Client: The target is a phage integrase N-terminal SAM-like domain-containing protein from Amycolatopsis: MTTNLTKQGLPRPKNDVRRSYVEEWDRSLRAANRPHTTRYNYELAVTQLSDFLGGPELPGFLEKMDMPSDDDSDAAQDPTDVGRKHIEWYIAWMIDTRSASTALNKYKGVQRFFNYLVEGEEMDRHPMDRLKPGPGTPFPNSW

My starting minibinder is: ELITPELDKKFKKFKKKYKPKTPRDLIDAIHEFVFEIKGGDDDDDDEEAEELVEEFFEKYGARR

This is the structural model for those sequences.
């Protein structure tokens, strides 16, 4: 048995509230028999979303991209406050700092997390329901 | 062997852009790369992704 080298600590948001939601989600994924490797990928995407929205890079990124913003730092405190604009910011940031292909993988992981929150009645509306591909985006209709 | 020379070259390029600074960063980068190339949102790919991640862990010393 390879106790330390085959199982790594799963990624977790720095914010306590967001971390608690991801921990609950992980228990649901384990109950669905998802392997550690797959859970790592999904939870990394959500951890990166959480740390971006609550981190120091967000204000500068929004200014750089000339994106509208208001008091959006509050959305970083609770995942149930995440809306469509926050997802669009995160995906734009992943395209800018990684690639379109990486951003697609992150979108899929984040989508599963919000599916979980809506199915568990933690949220009424999925923040990604009305997201549509624009010209030049990497997200075809088949996501 | 799951890691062909072509795939390894792609990962090295990905890793250079990722700029992992810690062992945890390297583990994250391997997961991001593998799920990027395998599509990762489908249950059917779980075993294949796991095998490939483990191969990269071994090759790049992501274990202690």
């Amino acid at each position: 048995m390879t106790t330390n080298l085959t199982k790594q600590g799963l990624p977790r948001p720095k914010n306590d509230v967001r971390r608690s939601y991801v921990e609950e989600w992980d228990r649901s994924l384990r109950a669905a028999n998802r392997p550690h490797t797959t859970r790592y990928n999904y939870e990394l995407a959500v951890t990166q979303l959480s740390d971006f929205l609550g981190g120091p890079e967000l204000p500068g990124f929004l200014e750089k991209m000339d994106m509208p913003s208001d008091d959006d730092s509050d959305a970083a405190q609770d995942p149930t406050d995440v809306g469509r604009k926050h997802i669009e910011w995160y995906i734009a940031w992943m395209i800018d700092t990684r690639s379109a292909s990486t951003a697609l993988n992150k979108y899929k992981g984040v989508q599963r997390f919000f599916n979980y929150l809506v199915e568990g009645e933690e949220m009424d509306r999925h923040p990604m329901d009305r997201l549509k591909p624009g010209p030049g985006t990497p997200f075809p209709n088949s996501w | 062997e799951l890691i062909t020379p072509e795939l390894d070259k792609k990962f090295k390029k990905f890793k250079k852009k990722y700029k992992p600074k810690t062992p945890r960063d390297l583990i994250d980068a391997i997961h991001e790369f593998v799920f990027e190339i395998k599509g990762g949102d489908d249950d059917d790919d779980d075993e294949e992704a796991e095998e490939l991640v483990e191969e990269f862990f071994e090759k790049y010393g992501a274990r202690r």

Consultant: All structures and outcomes here are computed predictions, with no binding measurements behind them.

Client: Do the binder mutations E36->K, R63->H and R64->Q compromise recognition of the target?

Consultant: Yes, predicted recognition is compromised. On helix 2, K36 keeps E36's contact with target S101 but loses its hydrogen bond to T102, and the binder shifts. Lysine may suit this positively charged neighborhood poorly. The tail positions hardly engage either way. The starting design remains our template.

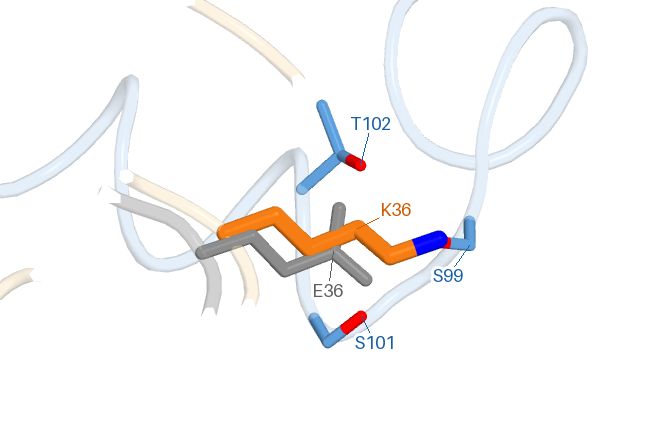
E36->K beside target S99, S101 and T102, with the old side chain gray, the new orange and target residues blue. These views use one predicted model apiece and draw its polar contacts as dashes; some don't hold up in repeat predictions, and the text doesn't count them.

Client: Should I order the F35->N, E36->D, D41->V variant? Does it bind better or worse?

Consultant: Better; predicted binding improves, making this the template. The shorter D36 hydrogen-bonds to target N105 as well as T102. N35 keeps phenylalanine's contact with target N41 but leaves T37 and T38, which binder D46 and D43, respectively, now hydrogen-bond in a shifted pose. Loop residue V41 gives up a salt bridge to target K108. No mutation can be credited alone.

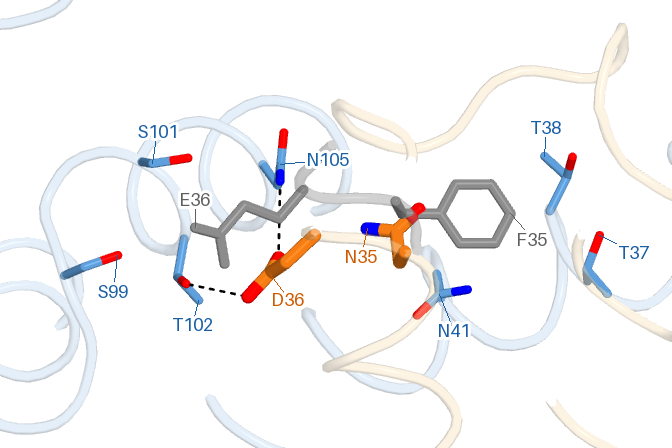
E36->D and F35->N near target T37, T38, N41, T102 and N105.

Client: What is the net effect of D28->A, D36->Y and G39->K?

Consultant: A large predicted loss, with no reliable complex. Alanine cannot keep D28's hydrogen bond to target Y40, and tyrosine may be too bulky for D36's place against target T102 and N105.

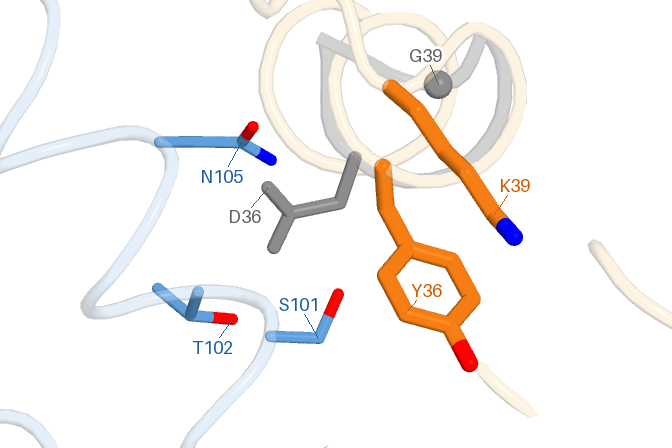
D36->Y and G39->K near target S101, T102 and N105.

Client: Could K17->L, R24->Q and D36->N boost binding?

Consultant: No, predicted binding falls. N36 preserves aspartate's hydrogen bonds, but L17, on helix 1, loses lysine's bond to the backbone of target R98, and Q24 loses arginine's to target G9. The binder shifts, breaking its D43 salt bridge to target R34.

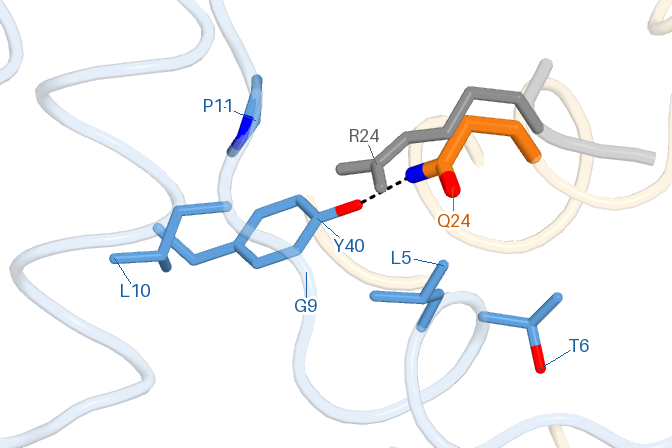
R24->Q near target G9, P11 and Y40.

Client: Do Y18->Q, D36->E and V41->D compromise recognition?

Consultant: Yes, severely in the prediction. Q18 loses tyrosine's hydrogen bond to target Q48, the longer E36 trades target N105 for S101, and D41 finds no stable partner. Binder D43 also slips off target P35 and T38.

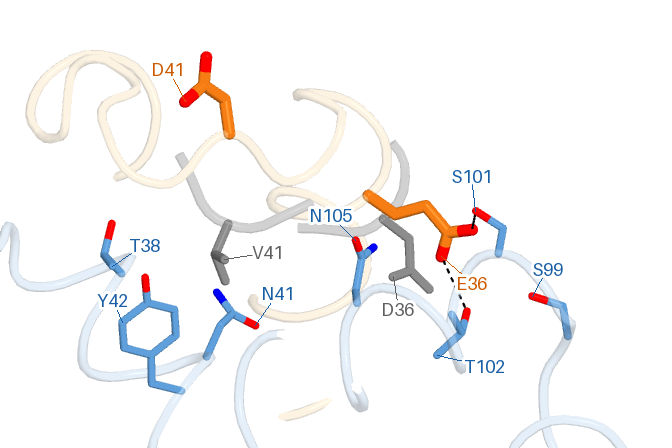
D36->E and V41->D near target T38, S101, T102 and N105.

Client: Would K17->Y, I27->W and D36->Y bind better or worse?

Consultant: Much worse; no dependable binding mode is predicted. Large rings replace side chains that meet target R98, Q8 and T102, so crowding is plausible, though its source is uncertain.

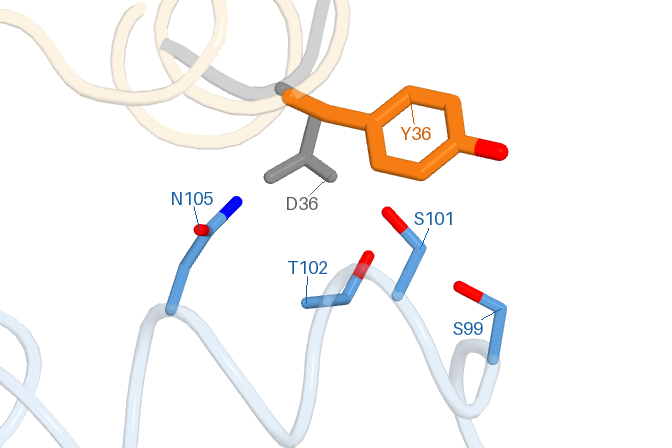
D36->Y overlaid on the template's pose, near target S101, T102 and N105.

Client: What is the net effect of K17->F, D28->Y and E50->S?

Consultant: A large predicted loss, leaving the placement uncertain. Phenylalanine cannot make K17's hydrogen bond to target R98, tyrosine may crowd D28's spot beside target Y40 and L44, and serine may fall short of target T37.

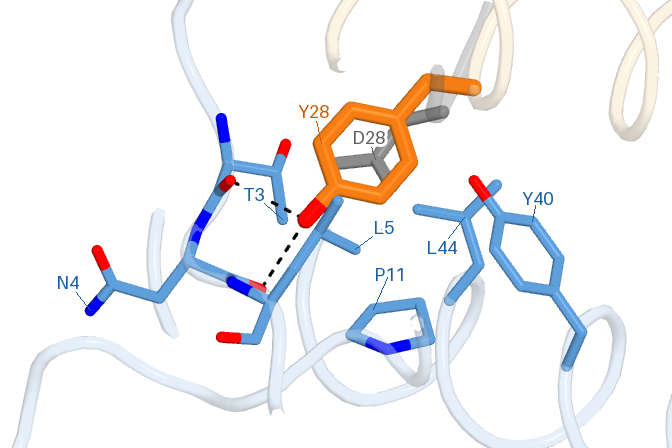
D28->Y near target Y40 and L44.

Client: Could D25->E, I27->R and E32->D boost binding?

Consultant: Yes, predicted binding rises, and all three enter the template. On helix 2, D32 keeps glutamate's hydrogen bond to target Q48 and salt bridge to K106 but releases R98. R27 rests against target Q8, as isoleucine did, and position 25 stays unengaged. Binder D46 also picks up bonds to target T38, but the contacts don't clearly explain the gain.

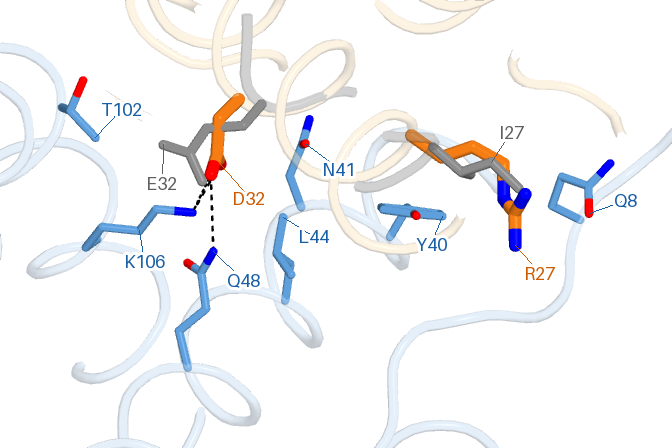
E32->D and I27->R near target Q8, Q48 and K106.

Client: Do D28->G, D43->K and E54->D compromise recognition?

Consultant: Yes, drastically; no convincing complex is predicted. On helix 3, lysine replaces the acid paired with target R34, probably turning attraction into repulsion. Glycine removes D28's bond to target Y40 and may loosen helix 2.

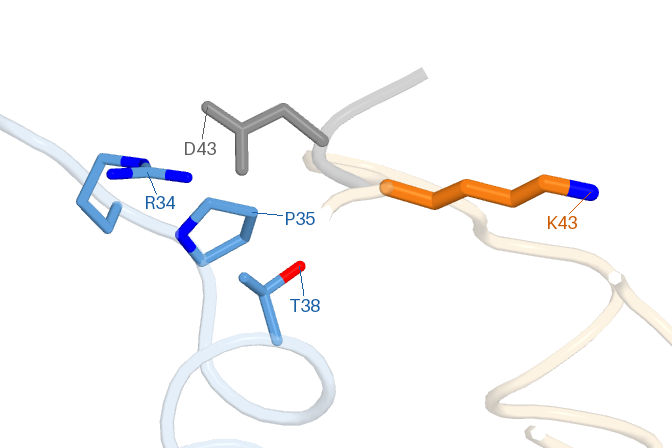
D43->K overlaid on the template's pose, near target R34, P35 and T38.

Client: Is H31->Y, D46->A, R63->K a better or worse variant to order?

Consultant: Neither; predicted binding is about the same, so the template stands. Y31 lies against target Y40, like histidine, and also reaches T37. A46 loses aspartate's bonds to target T38 but holds T37 through its backbone, while K63 leaves target L5. Gains and losses may cancel.

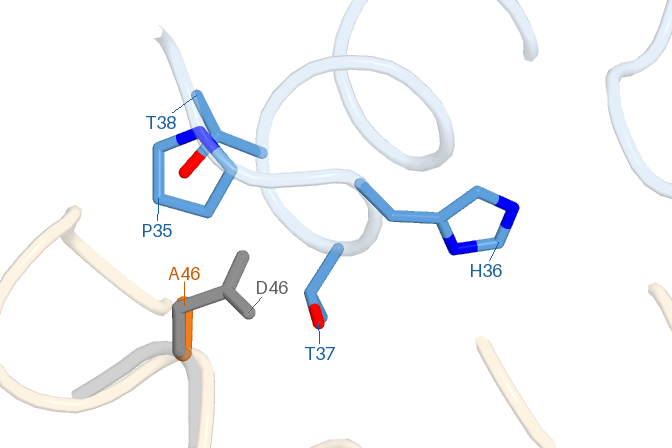
D46->A near target P35, T37 and T38.

Client: What is the net effect of Y18->F, R24->T and E54->Q?

Consultant: A large predicted loss. F18 still leans on target R98 but lacks the hydroxyl that bonded to Q48. T24, apparently too short, loses arginine's bond to the backbone of target G9. E54 was only marginally involved.

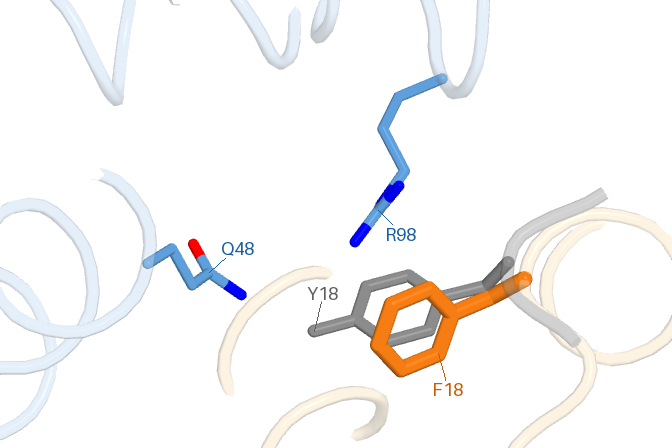
Y18->F near target Q48 and R98.

Client: Could K10->R, H31->Y and K38->F boost binding?

Consultant: Yes, predicted binding improves, giving a new template. Only position 31 holds a steady target contact, and tyrosine may offer target Y40 a broader ring than histidine does. Binder E50 gains a hydrogen bond to target H36, while D46's bonds move from T38 toward T37. Positions 10 and 38 could contribute indirectly.

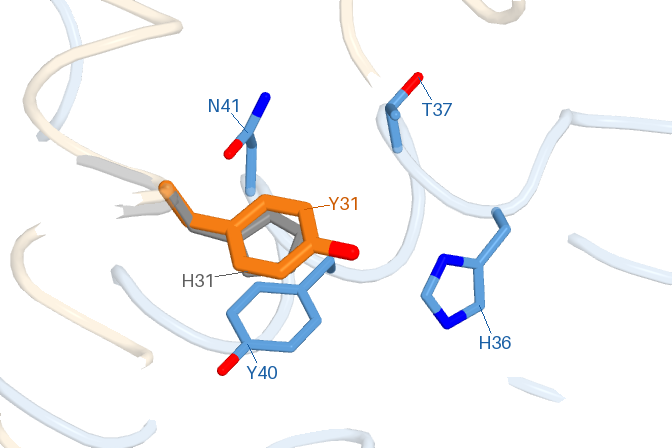
H31->Y near target H36, T37 and Y40.

Client: Do I3->L, Y31->H and D46->A compromise recognition?

Consultant: Yes, badly; the prediction finds no trustworthy arrangement. The ring against target Y40 shrinks, and the carboxylate bonding to target T37 disappears. A46 was tolerated alongside Y31 earlier, so these losses may compound.

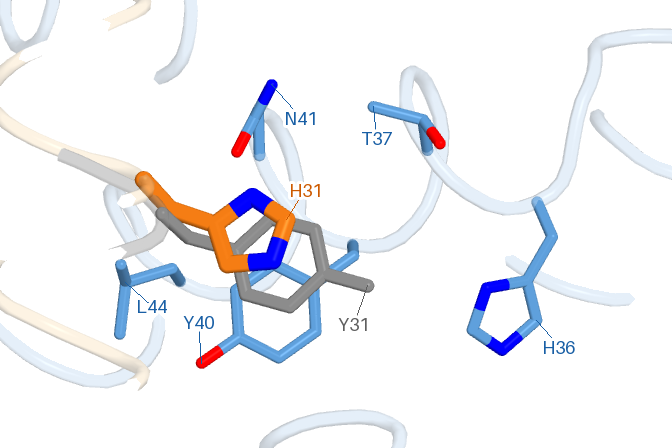
Y31->H near target T37, Y40 and L44.

Client: Would G39->R, G40->A and E50->R bind better or worse?

Consultant: Far worse, with no well-defined complex predicted. The loop glycines only graze target N105, but their flexibility may let the binder turn between helices. Arginine also removes the acid bonding to target H36.

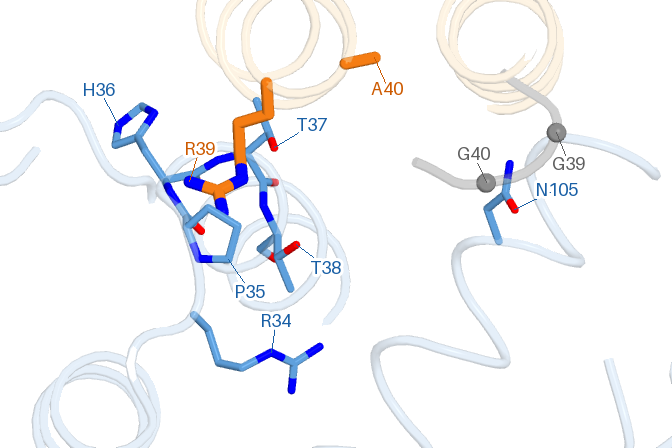
G39->R and G40->A overlaid on the template's pose, with target R34, T38 and N105.

Client: What is the net effect of Y18->F, D46->K and E50->P?

Consultant: A large predicted loss, with no credible docking. The side chains bonding to target Q48, T37 and H36 are all replaced, and proline probably distorts helix 3.

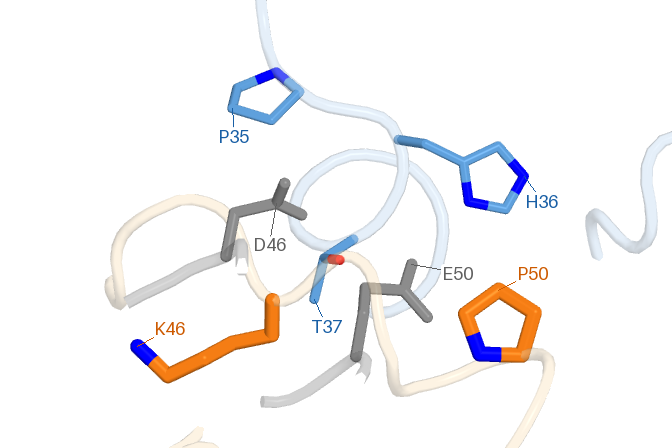
D46->K and E50->P near target P35, H36 and T37.

Client: Could Y18->H, A49->H and E50->K boost binding?

Consultant: No, predicted binding stays level, and the template is unchanged. H18 keeps target R98 but loses Q48, and K50 loses target H36. H49 may compensate, settling against target T37, which alanine only brushed, and hydrogen-bonding to N41.

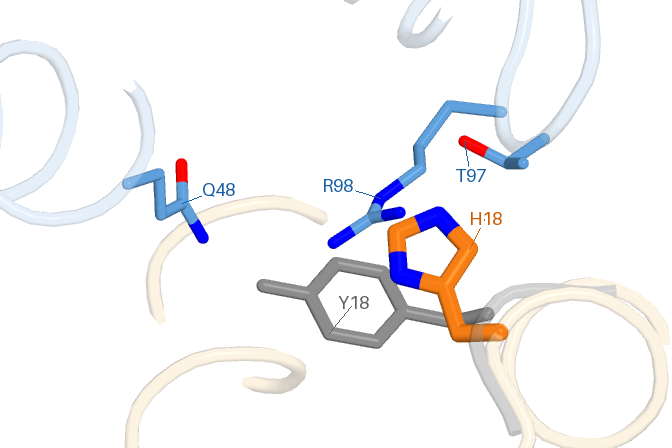
Y18->H near target Q48, T97 and R98.

Client: Which design is best overall?

Consultant: The one carrying K10->R, D25->E, I27->R, H31->Y, E32->D, F35->N, E36->D, K38->F and D41->V, predicted to bind far better than the start: ELITPELDKRFKKFKKKYKPKTPRELRDAIYDFVNDIFGGVDDDDDEEAEELVEEFFEKYGARR

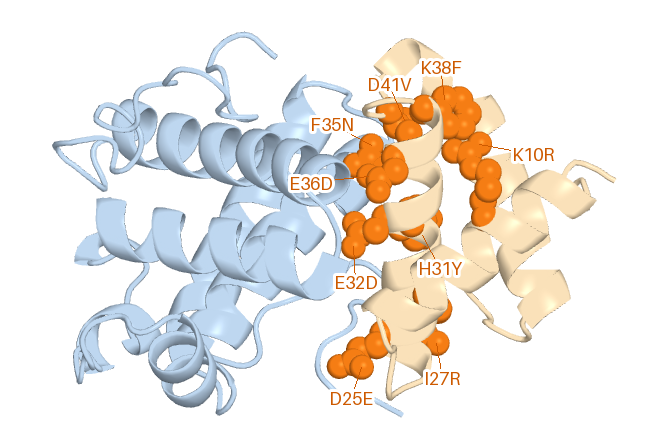
The final complex, with the target pale blue, the binder pale orange and changed side chains as orange spheres.

Client: What does this target want from a binder?

Consultant: The predictions favor short acids at binder positions 28, 32, 36 and 43, facing target Y40, K106, T102/N105 and R34, respectively. They also favor Y31 against target Y40, a small polar N35 by target N41, and K17 and Y18 against target R98. Binder D46 and E50 hold target T37 and H36, although each, like Y18, can be replaced in some combinations.

Because the mutations came in groups, the cautions are inferences: avoid bulky rings at binder positions 17, 28 and 36, positive charge at 36 and 43, shortening R24, stripping D28's side chain, replacing the loop glycines, and proline in helix 3.